# Design review: a 63-residue minibinder against a DUF6155 family protein

The target is a DUF6155 family protein from Sporosarcina, possibly one domain of it.

Target sequence: MKLTISELKKHLKQLDSNEIIQLIAELHKIDEKAQLFFSLQFEGEETAQELLIQEKTQMKKDFSFTRRGVLKLHLPDVKKRIREFAKLTNDRMRITDLQLFFVELGTEFTVTYGDIDEAFYTNMENMFAQVIKTCESNEELYKAFHSRLRQVVSDSIGTGWGYHDILSDLYENLEFHYDNEEDY

Starting minibinder: RELSPRQRRFLERFAEKFRRYLEALEENPDYEDPEAEGALAFAAENYGLDPEEFLALVREVLQ

Predicted structure:
């Protein structure tokens, strides 16, 4: 049976500062995610960047094969890692970077090896659409990522299942959105 | 063998990505690169070819 947040708060309110510090220190000793959480709270910029690099490195390995040609890629697990990175870092710039990297790798994969299946394209399209929507709502992110977004659309030329057309439409709508924003 | 423009683009991309592996393998047939071997096996099966037939197509594109 796990304590609820409310029950935990009630217990913590009965402790003095030294007792709370000791509990946090014990949690840090036994749980790697707690260690990372505290690093993000106190050394956030460096920690977030290191974690982003680690996630990108792992994602490249996920888009690879065993020696006998069995694809290692399991899209639900890759997407789960992105969601966990997002929850842990709460860093919109780096979350968007990782999401777009996923689409970049997926695009390179299908351009190199051909059609996989419809679900593969749908996953890439959905993630690309999420990045587009984020950039539409935040001009700083648009300025940071628009060139990479355009490059992914260009790289998708020659793919199947309407992939290029879908990515192209999403990107053009984003560009149109910002062109209209300049009209006062 | 006649390749469609789309098939040619895929083979060109594969050949460029694995150029060093393909060159090493030509000089030493026993050269080992587990990741490149996996990619080759996947691509060959995905195209319905055995590995040697697929390598021949890739090498035609690589020139």
């Amino acid at each position: 049976m796990k304590l609820t947040i409310s029950e935990l708060k009630k217990h913590l309110k009965q402790l003095d500062s030294n007792e709370i510090i000791q509990l946090i220190a014990e949690l840090h000793k036994i749980d790697e995610k707690a260690q990372l959480f505290f690093s993000l709270q106190f050394e956030g910029e460096e920690t977030a960047q290191e974690l982003l690099i680690q996630e990108k490195t792992q994602m490249k390995k996920d888009f690879s094969f065993t020696r006998r040609g069995v694809l290692k890629l399991h899209l639900p697990d890759v997407k789960k890692r992105i969601r966990e990175f997002a929850k842990l870092t709460n860093d919109r710039m780096r979350i968007t970077d990782l999401q777009l990297f996923f689409v970049e790798l997926g695009t390179e994969f299908t351009v190199t090896y051909g059609d996989i299946d419809e679900a593969f394209y749908t996953n890439m399209e959905n993630m690309f659409a999420q990045v587009i929507k984020t950039c539409e709502s935040n001009e700083e992110l648009y300025k940071a990522f628009h060139s990479r977004l355009r490059q992914v659309v260009s790289d998708s030329i020659g793919t199947g299942w309407g992939y290029h057309d879908i990515l192209s439409d999403l990107y053009e709508n984003l560009e149109f959105h910002y062109d209209n924003e300049e009209d006062y | 063998r006649e390749l469609s423009p789309r098939q040619r683009r895929f083979l060109e991309r594969f050949a460029e990505k694995f150029r060093r592996y393909l060159e090493a393998l030509e000089e030493n047939p026993d050269y080992e690169d587990p990741e490149a071997e996996g990619a080759l096996a996947f691509a060959a099966e995905n195209y319905g070819l055995d590995p040697e037939e697929f390598l021949a197509l890739v090498r035609e594109v690589l020139q």

The site on the target combines helical residues (E108, V111, T112, Y113, Y121) with loops around S64–G69, G114–I116 and G158–G160. It offers aromatic surface at F65 and Y113, positive charge at R67 and R68, negative charge at E108 and D115, and several glycines with exposed backbone.

In the starting design, binder helix 1 lays F10, R13, F14, K17 and F18 along V111–G114, while R6 pairs with D115. Binder helix 2 places A39 and F42 near F65 and Y113, and E32 and E37 form salt bridges with R67. Everything below is computed, not measured: both the structures and the outcomes are a model's predictions about binding.

## Trial 1: F18→I + F42→L

This trial replaced two binder phenylalanines, one on each main helix. The predicted effect was strongly negative, and the running best remained the starting design. F18 had packed on Y113, and F42 on F65, G69, F109 and Y113. The model settled on no reliable pose for the variant, so its new contacts cannot be read. Loss of aromatic surface beside an aromatic-rich site may have contributed, though the pair leaves the blame undivided.

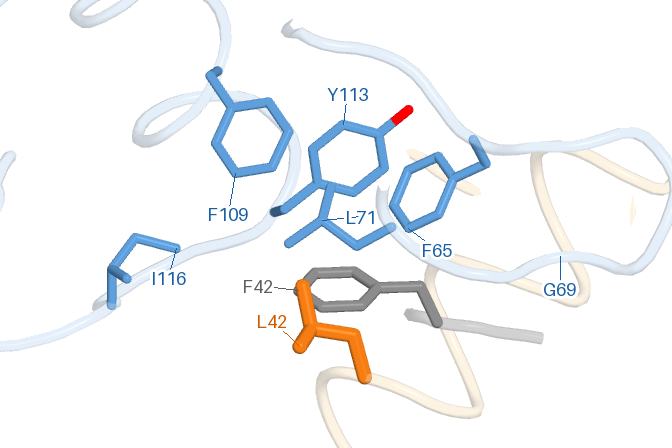
Close-up of F42→L near target residues F65, G69, F109 and Y113, with the old side chain gray, the new one orange and the target blue. These views use one predicted model apiece and draw its polar contacts as dashes; only those that persist from model to model count as bonds in the text.

## Trial 2: E32→R + P34→S + A39→Q + F42→L

Four substitutions went into the loop and helix 2 of the starting design. Together they were predicted to destabilize the complex severely, and none was kept. E32 had formed a salt bridge with R67, P34 had packed on that same arginine, and A39 had sat against F65 and Y113 beside F42. No dependable pose emerged. Arginine at 32 would put like charge near R67, a plausible problem, but one of four.

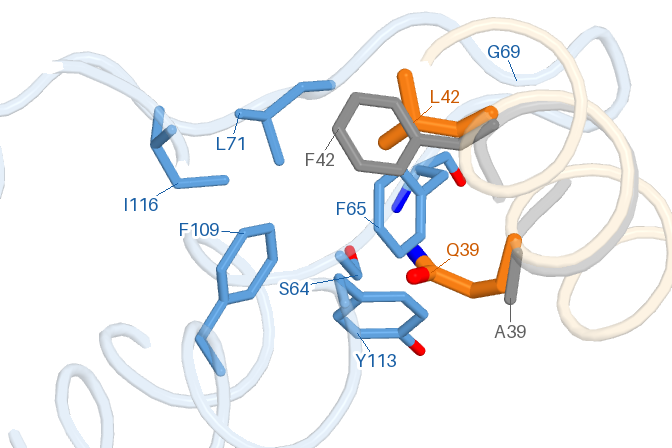
Close-up of F42→L and A39→Q, laid onto the earlier design's pose, near target residues F65, G69, F109 and Y113.

## Trial 3: E37→R + F42→I

Here a charge reversal on helix 2 joined another change at position 42. The predicted effect was again strongly negative, leaving the starting design as the running best. E37 had both packed on R67 and paired with its charge; F42 had filled its usual place by F65 and Y113. The variant's placement was too uncertain to interpret. Repulsion between two arginines probably hurt, but the loss of the phenylalanine cannot be separated from it.

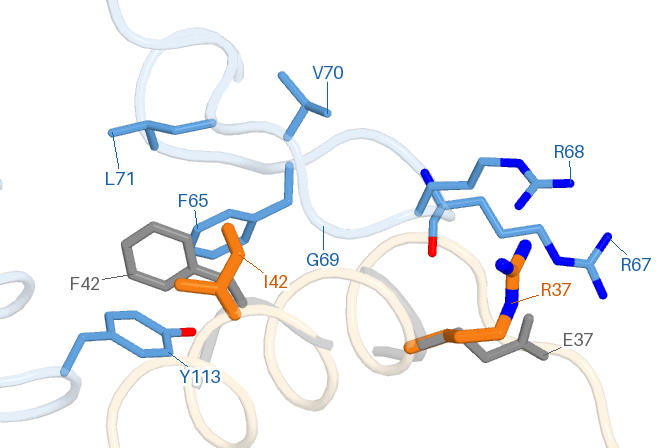
Close-up of F42→I and E37→R, laid onto the earlier design's pose, near target residues F65, R67, G69 and Y113.

## Trial 4: F42→H

Position 42 was now changed alone, from phenylalanine to histidine. The model predicted a much weaker complex, so F42 stayed. This isolates the position: the single substitution was enough to cost the design its confident placement against F65, G69, F109 and Y113. Histidine is aromatic too, but smaller and more polar, which may suit this largely greasy contact poorly.

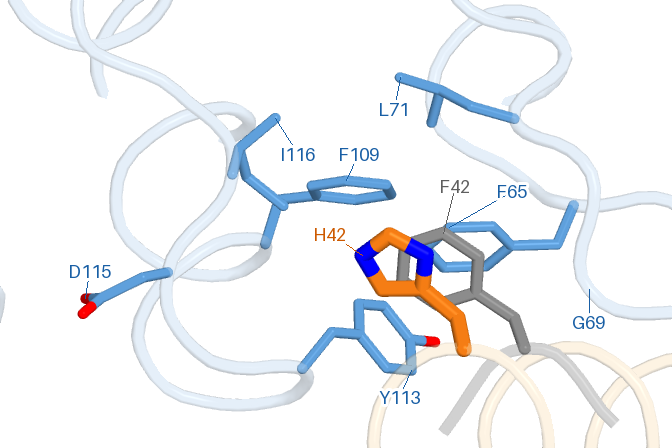
Close-up of F42→H near target residues F65, G69, F109 and Y113.

## Trial 5: F18→H + E35→P + E45→R + N46→K

This set touched helix 1 once and helix 2 three times. It was predicted to stabilize the complex, and all four substitutions were carried forward. H18 exchanged packing on Y113 for a hydrogen bond to it. R45, replacing a glutamate without steady contact, hydrogen-bonded to the backbone of R68 and G69. K46 packed on Y113 and G114 and reached the backbone of D115, where N46 had made only slight contact with Y113. Position 35 touched nothing steadily before or after. The added polar contacts may explain the gain, but no single change can claim it.

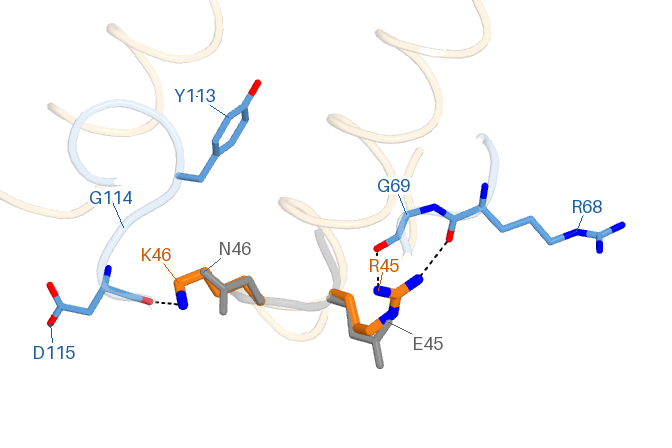
Close-up of N46→K and E45→R near target residues R68, G69, Y113, G114 and D115.

## Trial 6: F14→Y + F42→Y

Two phenylalanines each gained a hydroxyl. The predicted effect was negative, though a pose survived, and the running best kept both phenylalanines. Y14 still packed on Y113 and added T112; Y42 still covered F65, G69 and Y113, trading I116 for F109. The losses lay elsewhere: H18's hydrogen bond to Y113, E32's salt bridge with R67 and P34's packing on R67. The extra polar groups may have shifted the binder slightly.

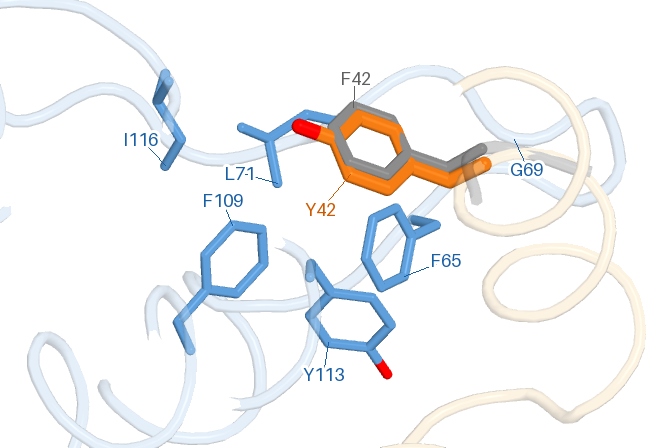
Close-up of F42→Y near target residues F65, G69, F109, Y113 and I116.

## Trial 7: F10→I + F14→L + K17→F

Three neighbors on the inner face of helix 1 changed together. The complex was predicted to be strongly destabilized, and the running best stood. F10 had packed on V111 and G114, F14 on Y113, and K17 on T112 while pairing with E108. The new arrangement could not be resolved with confidence. Phenylalanine at 17 cannot keep a salt bridge with E108, a likely cost, alongside two lost aromatics.

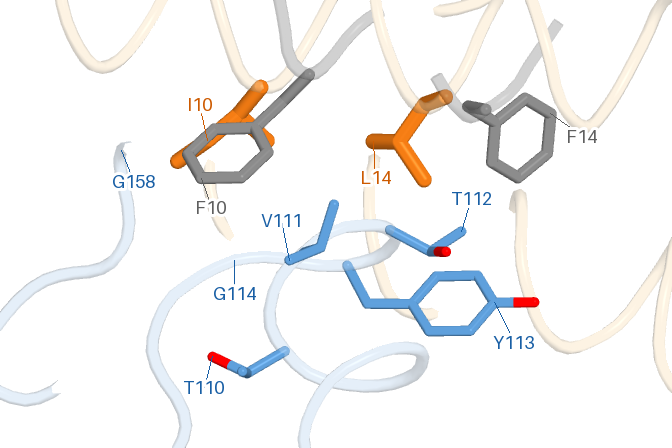
Close-up of F10→I and F14→L near target residues V111, T112, Y113 and G114.

## Trial 8: A43→M

A single helix 2 alanine became methionine. The predicted effect was positive, and M43 joined the running best. A43 had made no steady contact; M43 packed on Y113. K46 moved too, giving up its packing on Y113 and G114 but gaining a hydrogen bond to the backbone of Y113. The larger nonpolar side chain probably helped by covering more of the tyrosine.

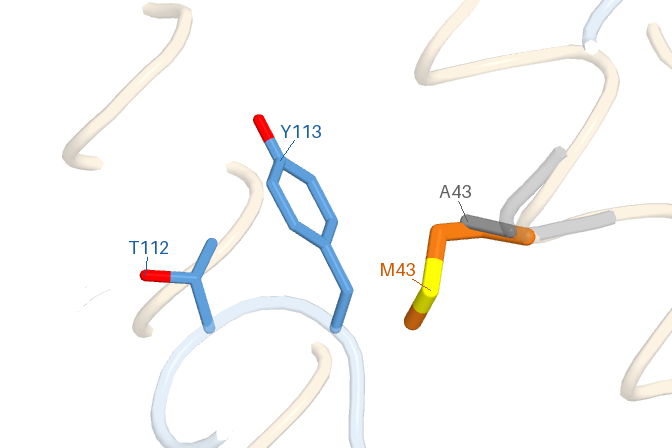
Close-up of A43→M near target residues T112 and Y113.

## Trial 9: R6→K

One positive side chain replaced another near the start of helix 1. The predicted effect was neutral, so R6 was retained. In the running best R6 hydrogen-bonded to the backbone of G158; K6 made only slight contact with that glycine. Keeping the positive charge near D115 may have offset the lost hydrogen bond.

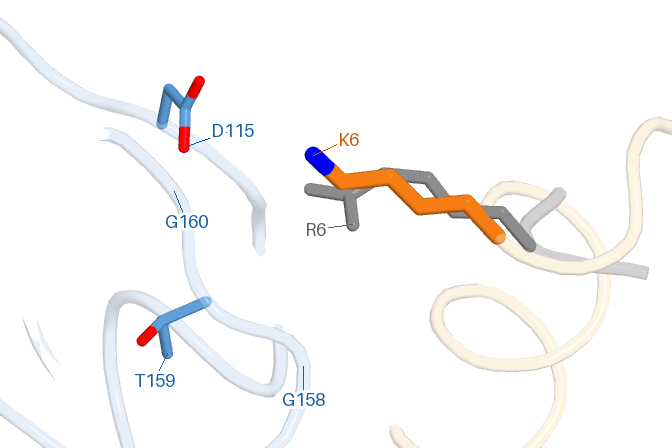
Close-up of R6→K near target residues D115, G158, T159 and G160.

## Trial 10: F14→Y + E32→H + A39→Y

This combination spread across helix 1, the loop and helix 2. It was predicted to weaken the complex greatly, and nothing was carried forward. Before it, F14 packed on Y113, E32 paired with R67, and A39 fitted against F65 and Y113. Afterward no pose could be trusted. Tyrosine is far bulkier than alanine and may have crowded position 39, but the trial does not isolate it.

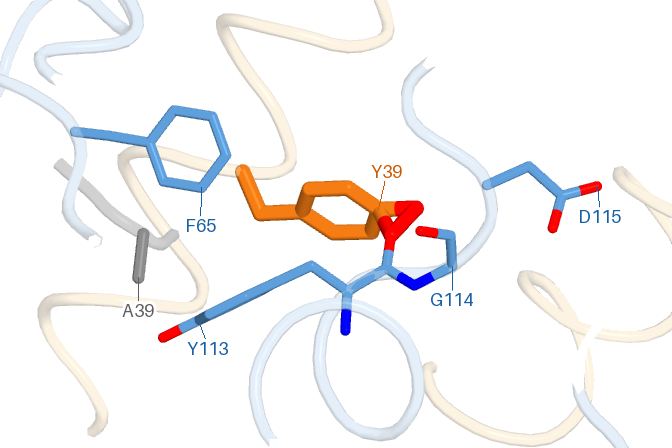
Close-up of A39→Y near target residues F65, Y113, G114 and D115.

## Trial 11: F10→L + A41→V

One side chain shrank on helix 1 while another grew on helix 2. The pair was predicted to stabilize the complex, and both entered the running best. L10 kept packing on G114 but left V111 and T112. V41 packed firmly on R68 and G69, which A41 had only grazed. H18 now packed on Y113, while F42 no longer did. Better coverage by valine may have outweighed the smaller contact at 10, though the two effects were not tested apart.

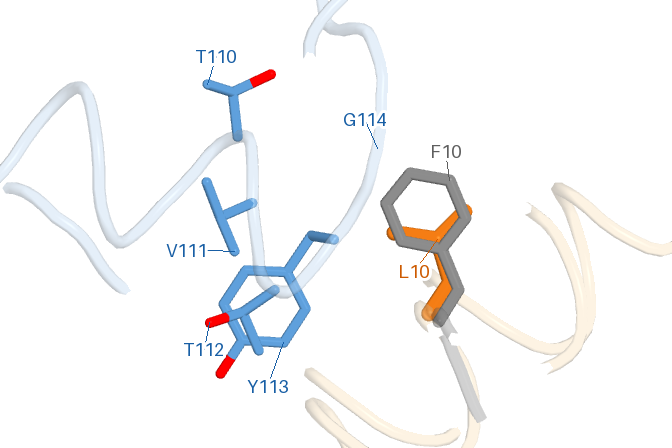
Close-up of F10→L near target residues V111, T112, Y113 and G114.

## Trial 12: L10→M + F14→Y + F42→K

Three contact positions changed across both helices. The predicted effect was strongly negative, and the running best was unchanged. L10 had packed on G114, F14 on Y113, and F42 on F65 and G69. The model gave no placement worth reading. Lysine at 42 would set a charge against the aromatic F65 in place of a nonpolar ring, a plausible but unproven cause.

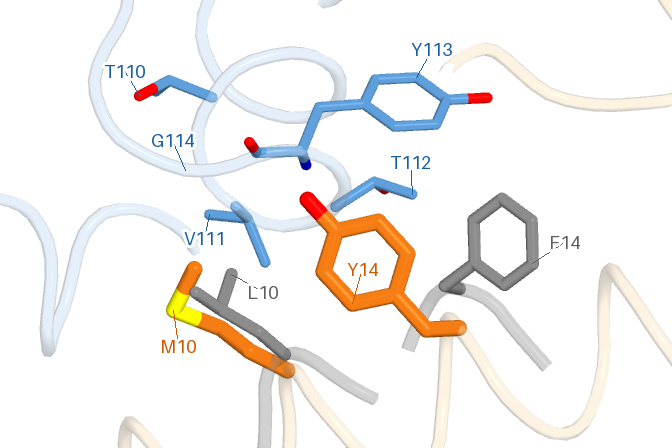
Close-up of L10→M and F14→Y, laid onto the earlier design's pose, near target residues V111, T112, Y113 and G114.

## Trial 13: E52→D

A helix 3 glutamate was shortened to aspartate. The prediction barely moved, and E52 stayed. Neither residue had a steady contact with the target, and the charge was preserved, so a neutral result is unsurprising.

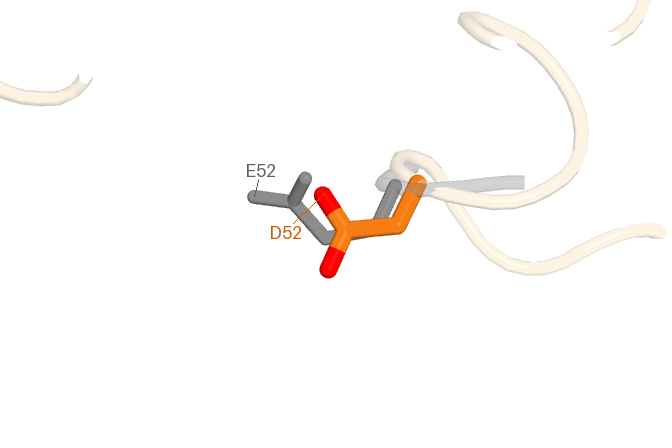
Close-up of E52→D, with no target residue close enough to be drawn.

## Trial 14: E32→L + A39→G

This pair removed a charge from the loop and a methyl group from helix 2. It was predicted to destabilize the complex, though less drastically than some earlier sets, and was not kept. L32 only brushed R67, where E32 had formed a salt bridge. G39 retained little of A39's packing on F65 and Y113, though F42 regained contact with Y113. Lost charge pairing and lost nonpolar surface are both reasonable explanations.

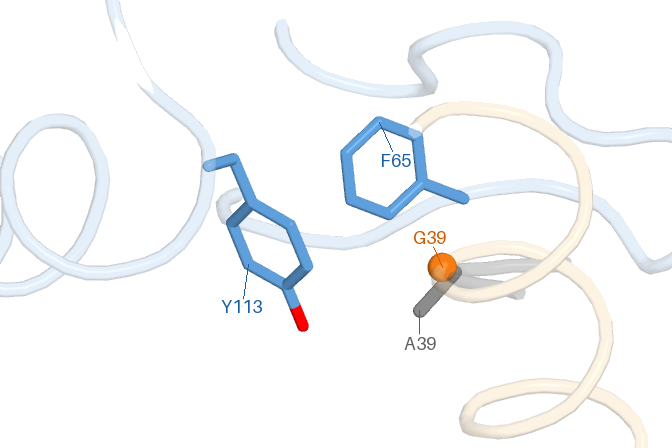
Close-up of A39→G near target residues F65 and Y113.

## Trial 15: P34→A

The proline at the start of helix 2 became alanine. The predicted effect was neutral, and P34 remained. A34 still packed on R67, which may be why little changed. The E32 salt bridge with R67 disappeared from the model without a clear penalty, a caution against giving that one contact too much weight.

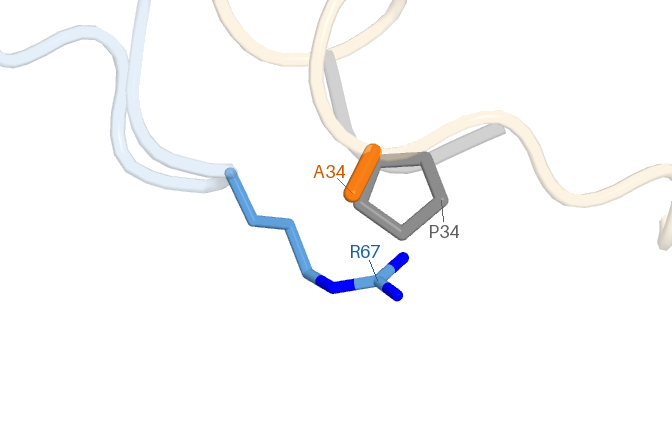
Close-up of P34→A near target residue R67.

## Trial 16: L10→I + A39→L

Two nonpolar side chains were exchanged for other nonpolar ones. The predicted effect was strongly negative, so L10 and A39 stayed. Locally the contacts looked sound: I10 packed on T112, Y113 and G114, and L39 on F65 and Y113. Yet R13 lost V111, F14 lost Y113, and K17 lost its salt bridge with E108. The bulkier leucine may have pushed helix 1 out of place.

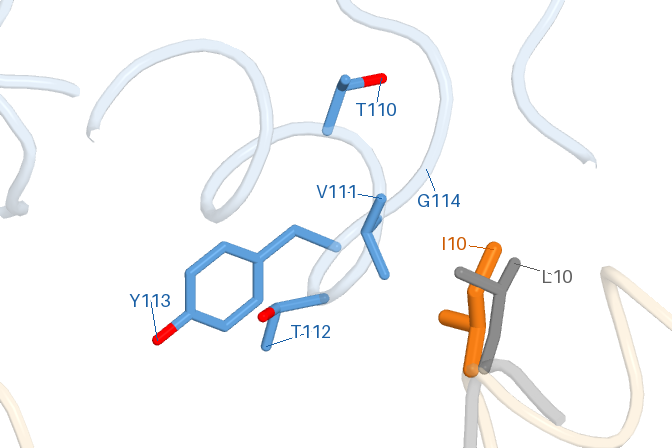
Close-up of L10→I near target residues T110, T112, Y113 and G114.

## Trial 17: F42→Y

Tyrosine was tried alone at position 42. The complex was predicted to be about as stable as before, and F42 was retained. Both side chains packed on F65 and G69. The ring appears to matter more here than the added hydroxyl.

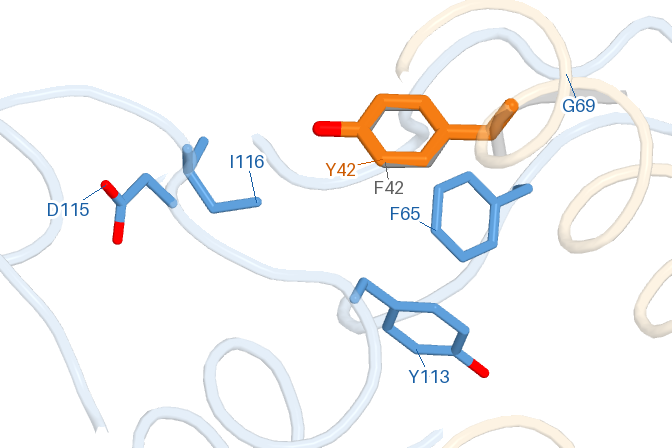
Close-up of F42→Y near target residues F65, G69, Y113, D115 and I116.

## Trial 18: L40→V + Y47→F + L55→E

These substitutions fell on helices 2 and 3, away from the target. The predicted effect was positive, and all three were carried forward. None of the positions had a steady target contact before or after, and R45 even lost its hydrogen bonds to the backbone of R68 and G69. The contacts therefore do not explain the gain; an effect on the binder's own fold is possible but not shown.

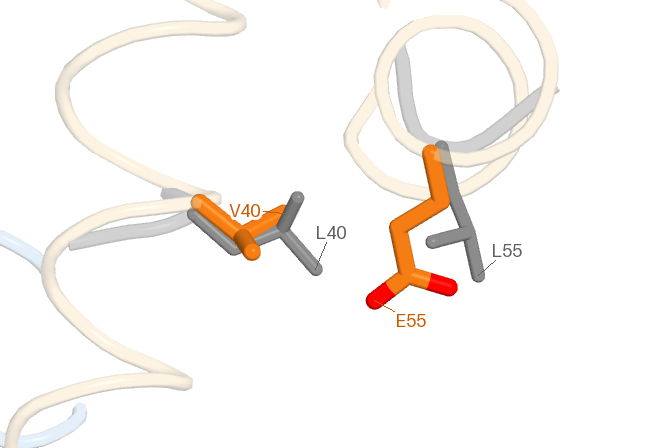
Close-up of L40→V and L55→E, with no target residue close enough to be drawn.

## The overall best design

The product of trial 18 was the overall best, predicted to be far better than the start, with a confidently modelled interface.

Final minibinder: RELSPRQRRLLERFAEKHRRYLEALEENPDYEDPPAEGAVVFMARKFGLDPEEFEALVREVLQ

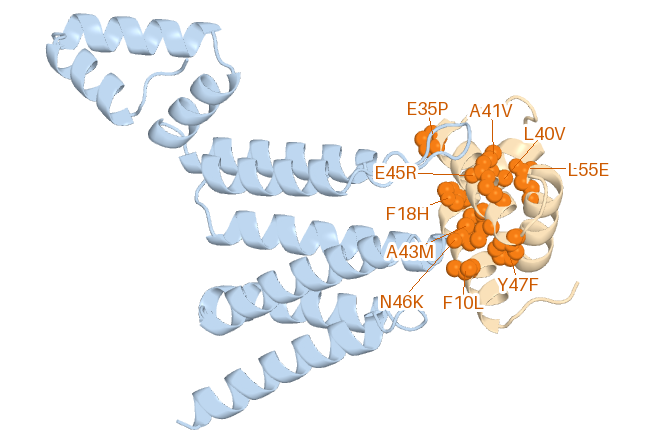
The whole final complex, with the target pale blue, the binder pale orange and the side chains that differ from the start shown as orange spheres.

## What this target wants from a binder

The predictions favor two binder helices gripping Y113, with F65 and R67 anchoring one side. Position 42 wants a flat aromatic: phenylalanine or tyrosine served, histidine alone failed badly, and leucine, isoleucine and lysine appeared only in failing sets. Position 14 is best left as phenylalanine, although tyrosine was never tested there alone. Position 43 rewards a larger nonpolar side chain, the clearest isolated gain.

Position 39 favors alanine. Glycine, glutamine, leucine and tyrosine all came in losing combinations, so the preference is consistent but not isolated. Leucine at 10 and valine at 41 succeeded together, with valine covering R68 and G69.

Charge should complement the target. Acidic residues at 32 and 37 suit R67, though the contact from 32 proved dispensable in one model. Lysine at 17 suits E108, and a positive residue at 6 suits the area around D115 and G158. Histidine at 18 and lysine at 46 arrived in a successful set and still bond to Y113 and the backbone of D115 in the final model.

What to avoid, on these predictions, is arginine facing R67, nonaromatic replacements at 42, and bulk at 39. Positions away from the interface also deserve attention, since changes there coincided with a gain that contacts cannot explain.